The starting design was a 116-residue nanobody that found no reliable placement on its target, the cell shape determination protein CcmA from an unclassified member of the Elusimicrobiota. All structures and binding outcomes described here came from prediction, and none was measured.

Target sequence: MFGSAPRGDSREGMTLIGEEAFFHGTLSVKGSLRVEGTFEGDISDAVEIEVGVKGRILGNVAAETVVVAGEIVGNVVAAHALELLSGAKLVGDVRAPKLRIDEGASFDGSCAMGSGEDKPRRRRGKTDVETERPQAEPIS

Starting nanobody: QLQLVESGGGLVQAGGSLRLSCTASGSAFMMGWFRQGPGKEREFVAVILSSGGRPSYVDSVKGRFTISRDNAKNTLYLQMNSLKSEDTAVYYCAAFELPPHLTEYWGKGTRVTVSS

Here is the predicted structure of the unmutated complex.
């Protein structure tokens, strides 16, 4: 099940930032994006963003689906889902209707969507309180 | 400041339909509908990006509710079909700005009551 997450349609195009690459800027992607190197800046309009185990995004991300094995430092808006795989790290706040945090992932931020009143005091993150996926986390 | 005004709520019999509207004072990256039933926490219903794409729905409304938007009018819609008593709630329009701004804007809500 891991690594078998659906990828975007082949007709949507695929963009790859390879392991040795470093990119700084603003990226608008209409299809799939795989980040195995370092991206500094903001990414928007993507259908799917995958951050590989060595990949890093320093900045903010907007997509339908975001799957992280590496690291994101910044805020994430995902219209469908955000998934943090084992070993992933996210520092920042998340807005997504579905959030999955696998065992061994680190999340430092808030993930409330639609709670009505964002409570500034929930900025601390790195707490297990936000991320309750009921009981299921051991079964990754 | 983005302002959101919902309309279209009302009393409807189970099995009936309603269409909710939300007029926004400007555009937002992602907009959606949330609802709060009696004695319950507010819950996600549906969301759609301004760029289009496939909407996301909570499982309990899939196949019955359709979210759409008219960007020219800055208006978000929720078509609710096959309504059930469980759908009784105050429905809120919400808008979410593009990161790095995670500002949320909320309307005052419109009440939907589904009678048996």

Residues were numbered sequentially along each chain, not by an antibody convention. Each step mutated the template, meaning the best nanobody so far.

The first step, R54K, exchanged arginine for lysine in the second binding loop, CDR2, where R54 had no assignable partner. It was predicted to be deleterious, and the placement stayed uncertain. Since lysine kept the positive charge, arginine's shape or hydrogen bonding may have mattered.

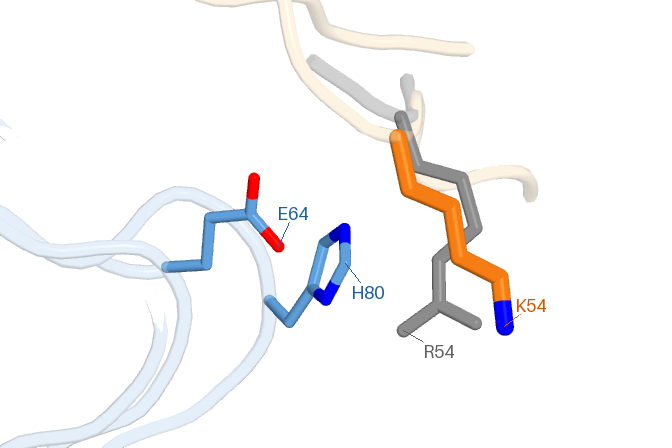
R54K beside target E64 and H80, with the old side chain in gray, the new one in orange and target residues in blue. Dashes in these pictures mark polar contacts in a single prediction; the description keeps to bonds found in a majority of the models.

L102G removed a side chain of undefined contacts from the third binding loop, CDR3. The mutation was computed to be unfavorable. No clear binding mode emerged, although lost hydrophobic surface or a looser backbone was a plausible cost.

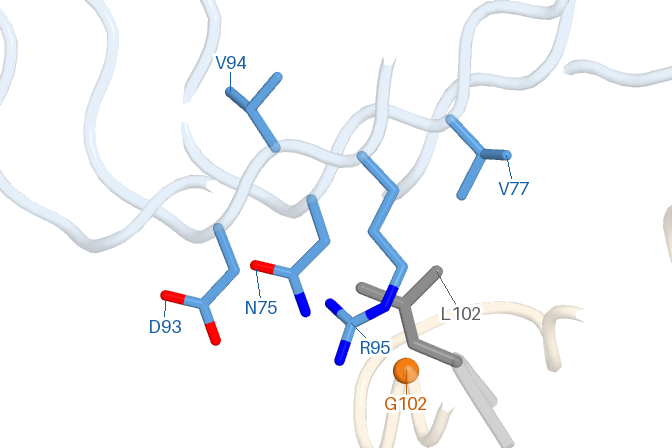
L102G with target N75, V77, D93, V94 and R95.

L102N/E104N put polar amides in place of that leucine and a nearby glutamate, also without a known partner. The pair was predicted to be deleterious. The complex remained ill defined, and the two effects could not be separated.

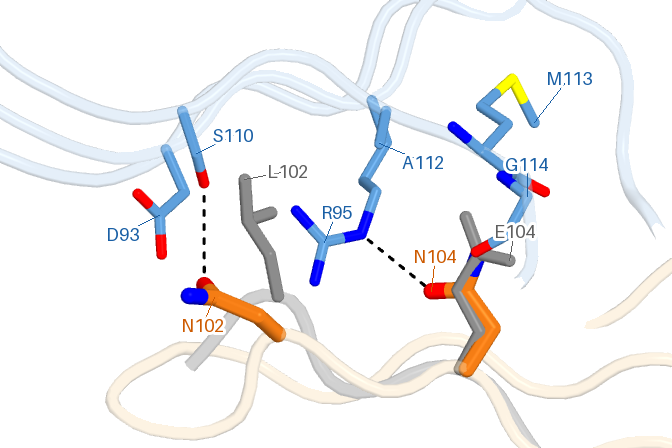
L102N/E104N with target D93, R95, S110, A112, M113 and G114, the old binder overlaid on the new pose.

S56N/E97F enlarged a serine just after CDR2 and made an acidic CDR3 position aromatic. Neither original residue had established contacts. Together the mutations were computed to be unfavorable, with no trustworthy interface to explain why.

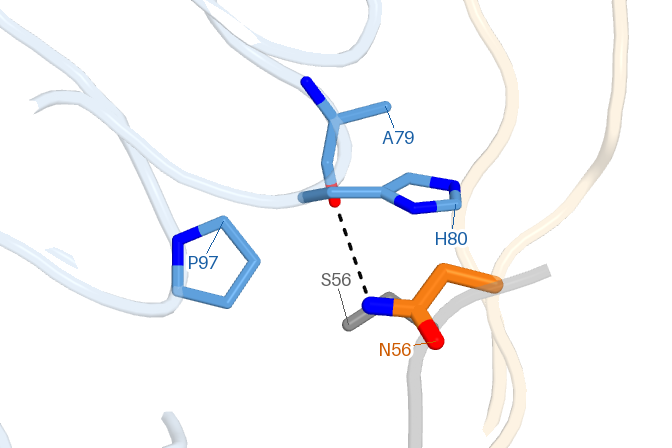
S56N with target A79, H80 and P97.

V47L/L102V lengthened an aliphatic side chain at the edge of CDR2 and shortened one in CDR3, both without known partners. Although chemically conservative, the exchange was predicted to be deleterious. Side-chain shape may have mattered at either site, but the docking stayed unresolved.

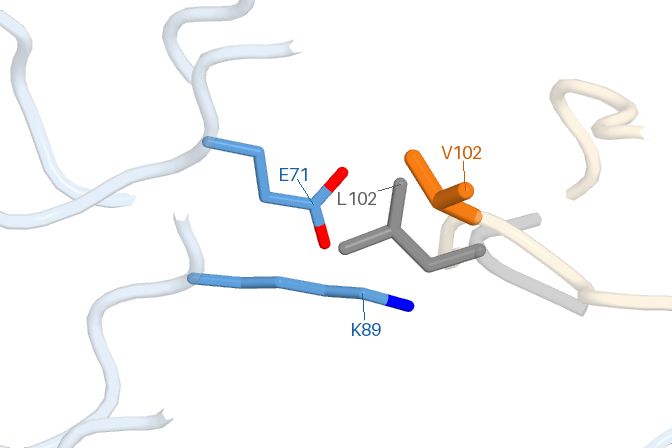
L102V with target E71 and K89, the old binder overlaid on the new pose.

In the first binding loop, CDR1, F29D replaced an aromatic ring of uncertain role with a small acid. This step was computed to be unfavorable, and D29 had no dependable contacts to suggest a cause.

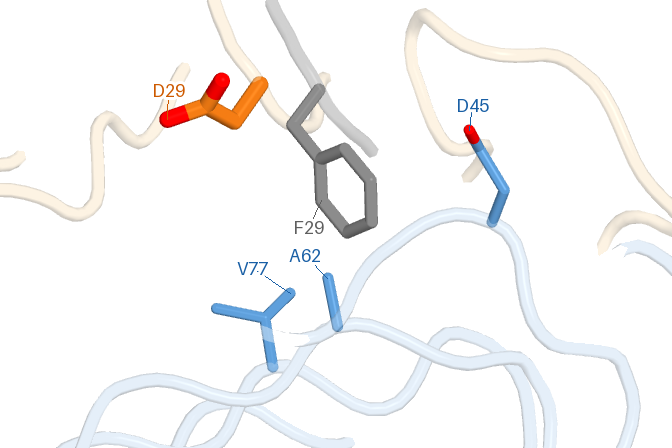
F29D with target D45, A62 and V77.

G53M added a long side chain to a CDR2 glycine whose position on the target was unknown. It was predicted to be deleterious. The variant remained unsettled, and the loop may have needed glycine's backbone freedom.

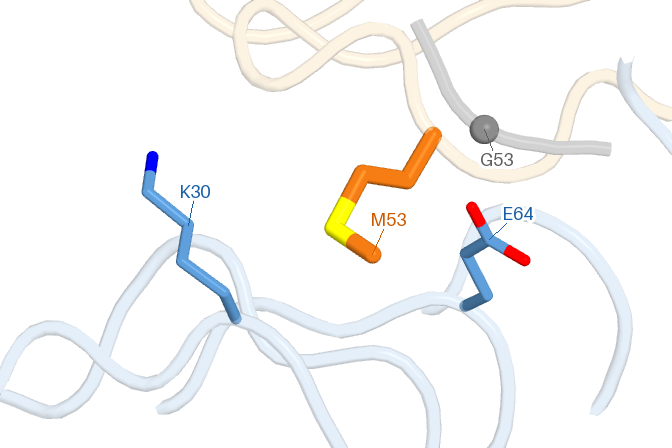
G53M with target K30 and E64.

P55N/L102E removed a CDR2 proline and introduced a charge into CDR3, again at sites without assigned contacts. The combination was computed to be unfavorable and gave no credible arrangement from which to apportion the loss.

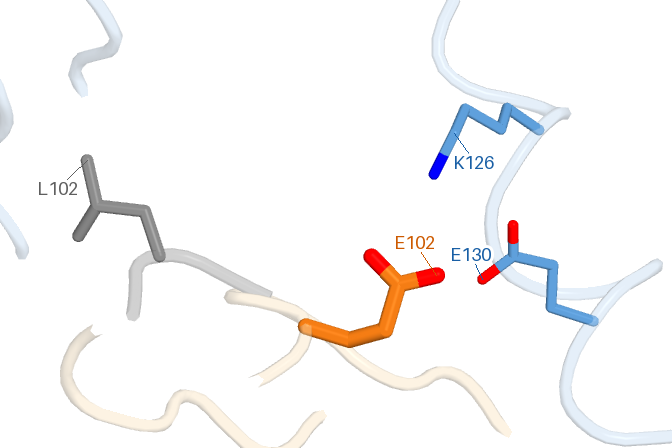
L102E with target K126 and E130, the old binder overlaid on the new pose.

The same leucine was next mutated alone, as L102E. This too was predicted to be deleterious, with the placement still in doubt. Every replacement of L102 had accompanied a decline, consistent with a preference for a sizeable hydrophobic residue, though only glycine and glutamate were tested singly.

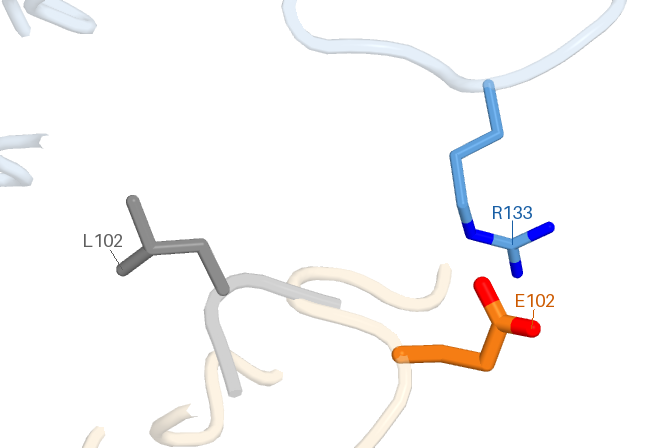
L102E with target R133, the old binder overlaid on the new pose.

G53I gave the unplaced CDR2 glycine a branched side chain, a change computed to be unfavorable. Contacts were again indeterminate, but as with methionine, added bulk or reduced flexibility was a possible cause.

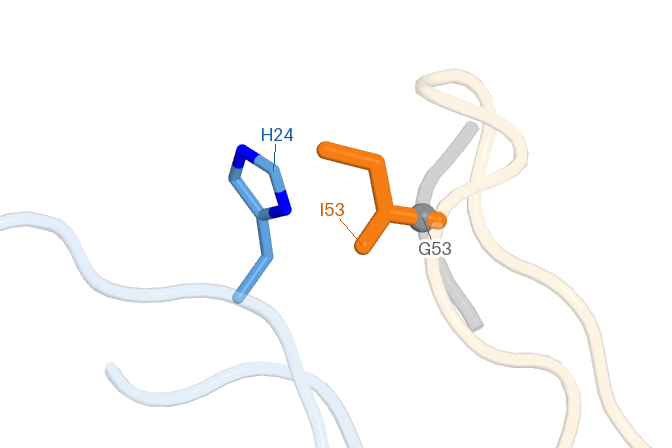
G53I with target H24, the old binder overlaid on the new pose.

R54F substituted an uncharged ring for the CDR2 arginine, whose partners were still unknown. The step was predicted to be deleterious and left the complex unresolved. Taken with R54K, it suggested that neither charge nor a flat side chain alone could stand in for arginine.

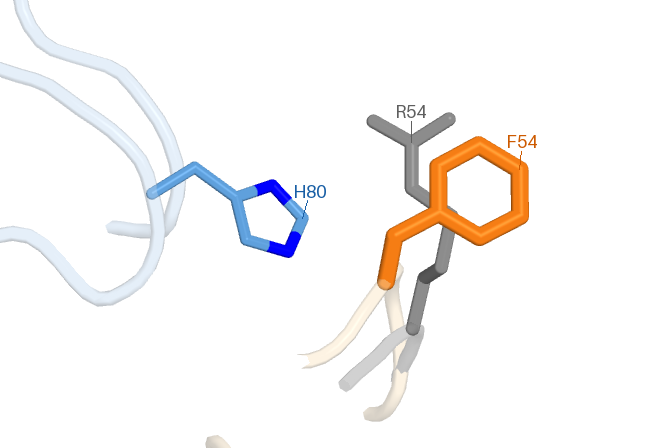
R54F with target H80.

E104D shortened a CDR3 glutamate, which had no defined contacts, by one methylene group. The mutation was predicted to be strongly beneficial, and this variant replaced the starting design as the template. D104 lay against target R95 and formed a salt bridge with it. The shorter, less mobile acid may have helped to fix the loop against this positive charge.

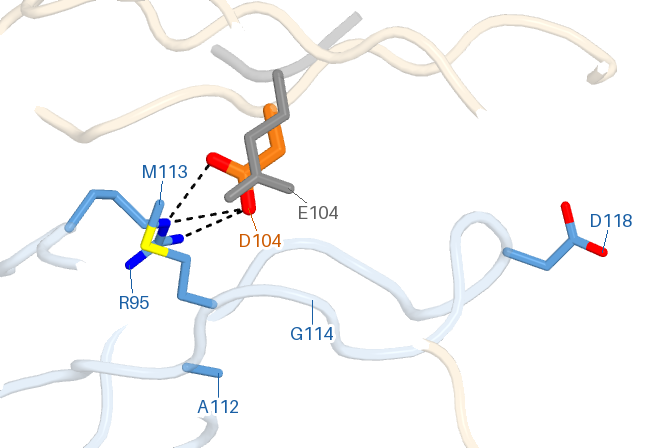
E104D with target R95, A112, M113, G114 and D118.

P99G removed a CDR3 proline that made no consistent contact with the target. It was computed to be favorable and was carried forward. G99 formed a backbone hydrogen bond to target N75. Proline restricts the main chain and lacks an amide hydrogen, so glycine probably let the loop meet this polar site more easily.

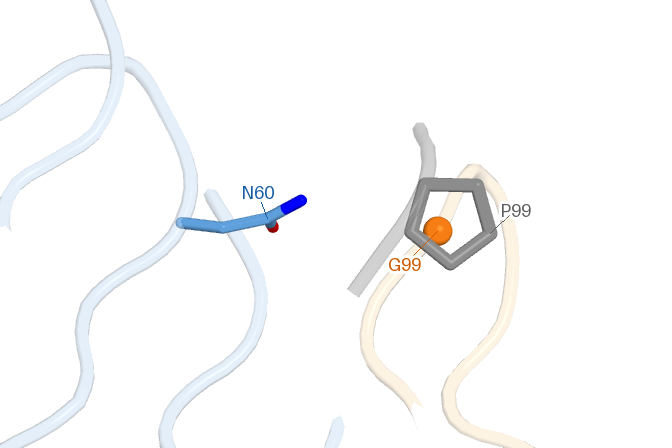
P99G with target N60.

D104E restored the longer acid where D104 had rested on target R95 in a salt bridge. The reversion was predicted to be neutral, and the template kept D104. E104 preserved the salt bridge but not the packing, while binder G99 lost its hydrogen bond to target N75 and binder L102 its contact with target V94. These losses carried no evident cost, suggesting that with G99 present either acid could serve.

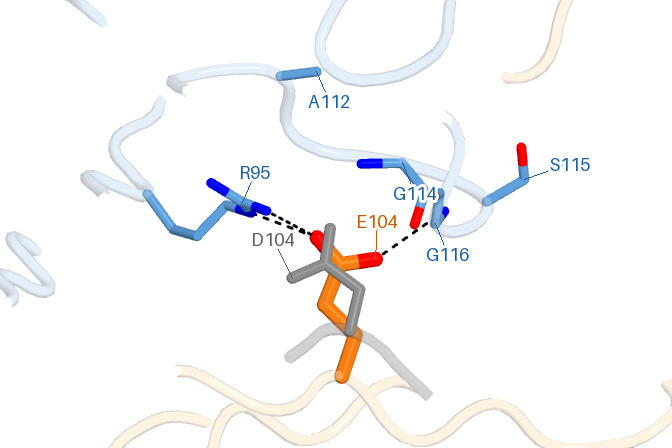
D104E with target R95, A112, G114, S115 and G116.

F29D/D104E combined that reversion at the R95 salt bridge with replacement of binder F29, which only grazed target A62 and V77. The pair was predicted to be beneficial and became the template. E104 both packed and paired with target R95, D29 merely brushed target V77, and binder L98 gained a contact with target A62. Because D104E alone had been neutral, the gain pointed to F29D, perhaps because removing the ring made room for L98. The same mutation had been unfavorable in the starting design, so its benefit apparently depended on a CDR3 containing G99.

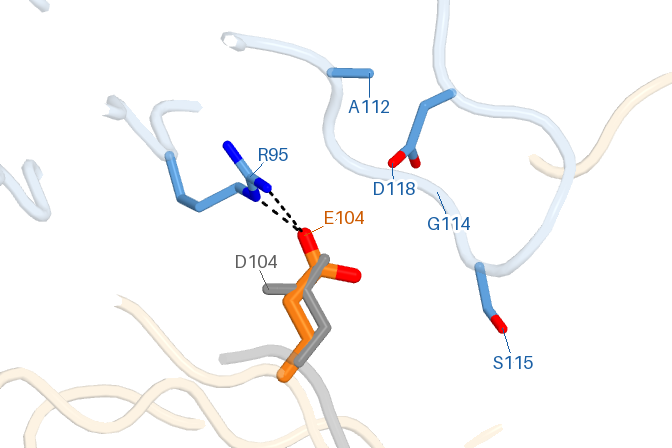
D104E with target R95, A112, G114, S115 and D118.

The best design overall thus differed from the start by F29D/P99G. It was computed to be far more favorable, and its interface was predicted with confidence.

Best nanobody: QLQLVESGGGLVQAGGSLRLSCTASGSADMMGWFRQGPGKEREFVAVILSSGGRPSYVDSVKGRFTISRDNAKNTLYLQMNSLKSEDTAVYYCAAFELGPHLTEYWGKGTRVTVSS

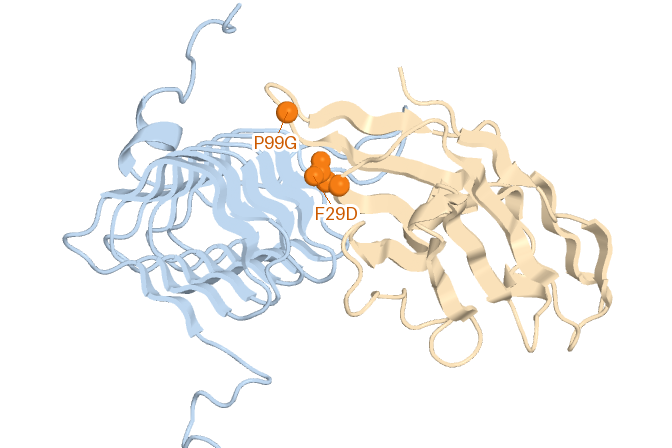
The whole complex, with the target in pale blue, the binder in pale orange and the F29D/P99G positions as orange spheres.

Overall, the predictions favored a binder that covered the target's strands with hydrophobic side chains and offered an acid to target R95. Binder position 104 supplied that charge, as either aspartate or glutamate once G99 was present, while binder M30, F96 and L102 surrounded the same arginine. Binder L98 lay across target N60, A62 and N75 to V77, and the flexible G99 made a backbone hydrogen bond, in this design to target N60.

Around the target's loops, the modelled interface mixed nonpolar packing with hydrogen bonds. Binder F34 and F96 met target M113, W106 met target G114, F44 and V47 covered target P97, and V47 and L49 touched target A79. Binder S51 bonded to target D45, and binder R54, P55 and S56 engaged target E64, A79 and H80 through hydrogen bonds involving the backbone.

The predictions favored keeping glycine at binder position 53, arginine at 54 and leucine at 102, with aspartate at 29 only alongside glycine at 99. They disfavored bulk at 53, lysine or phenylalanine at 54, and removing or charging the side chain at 102.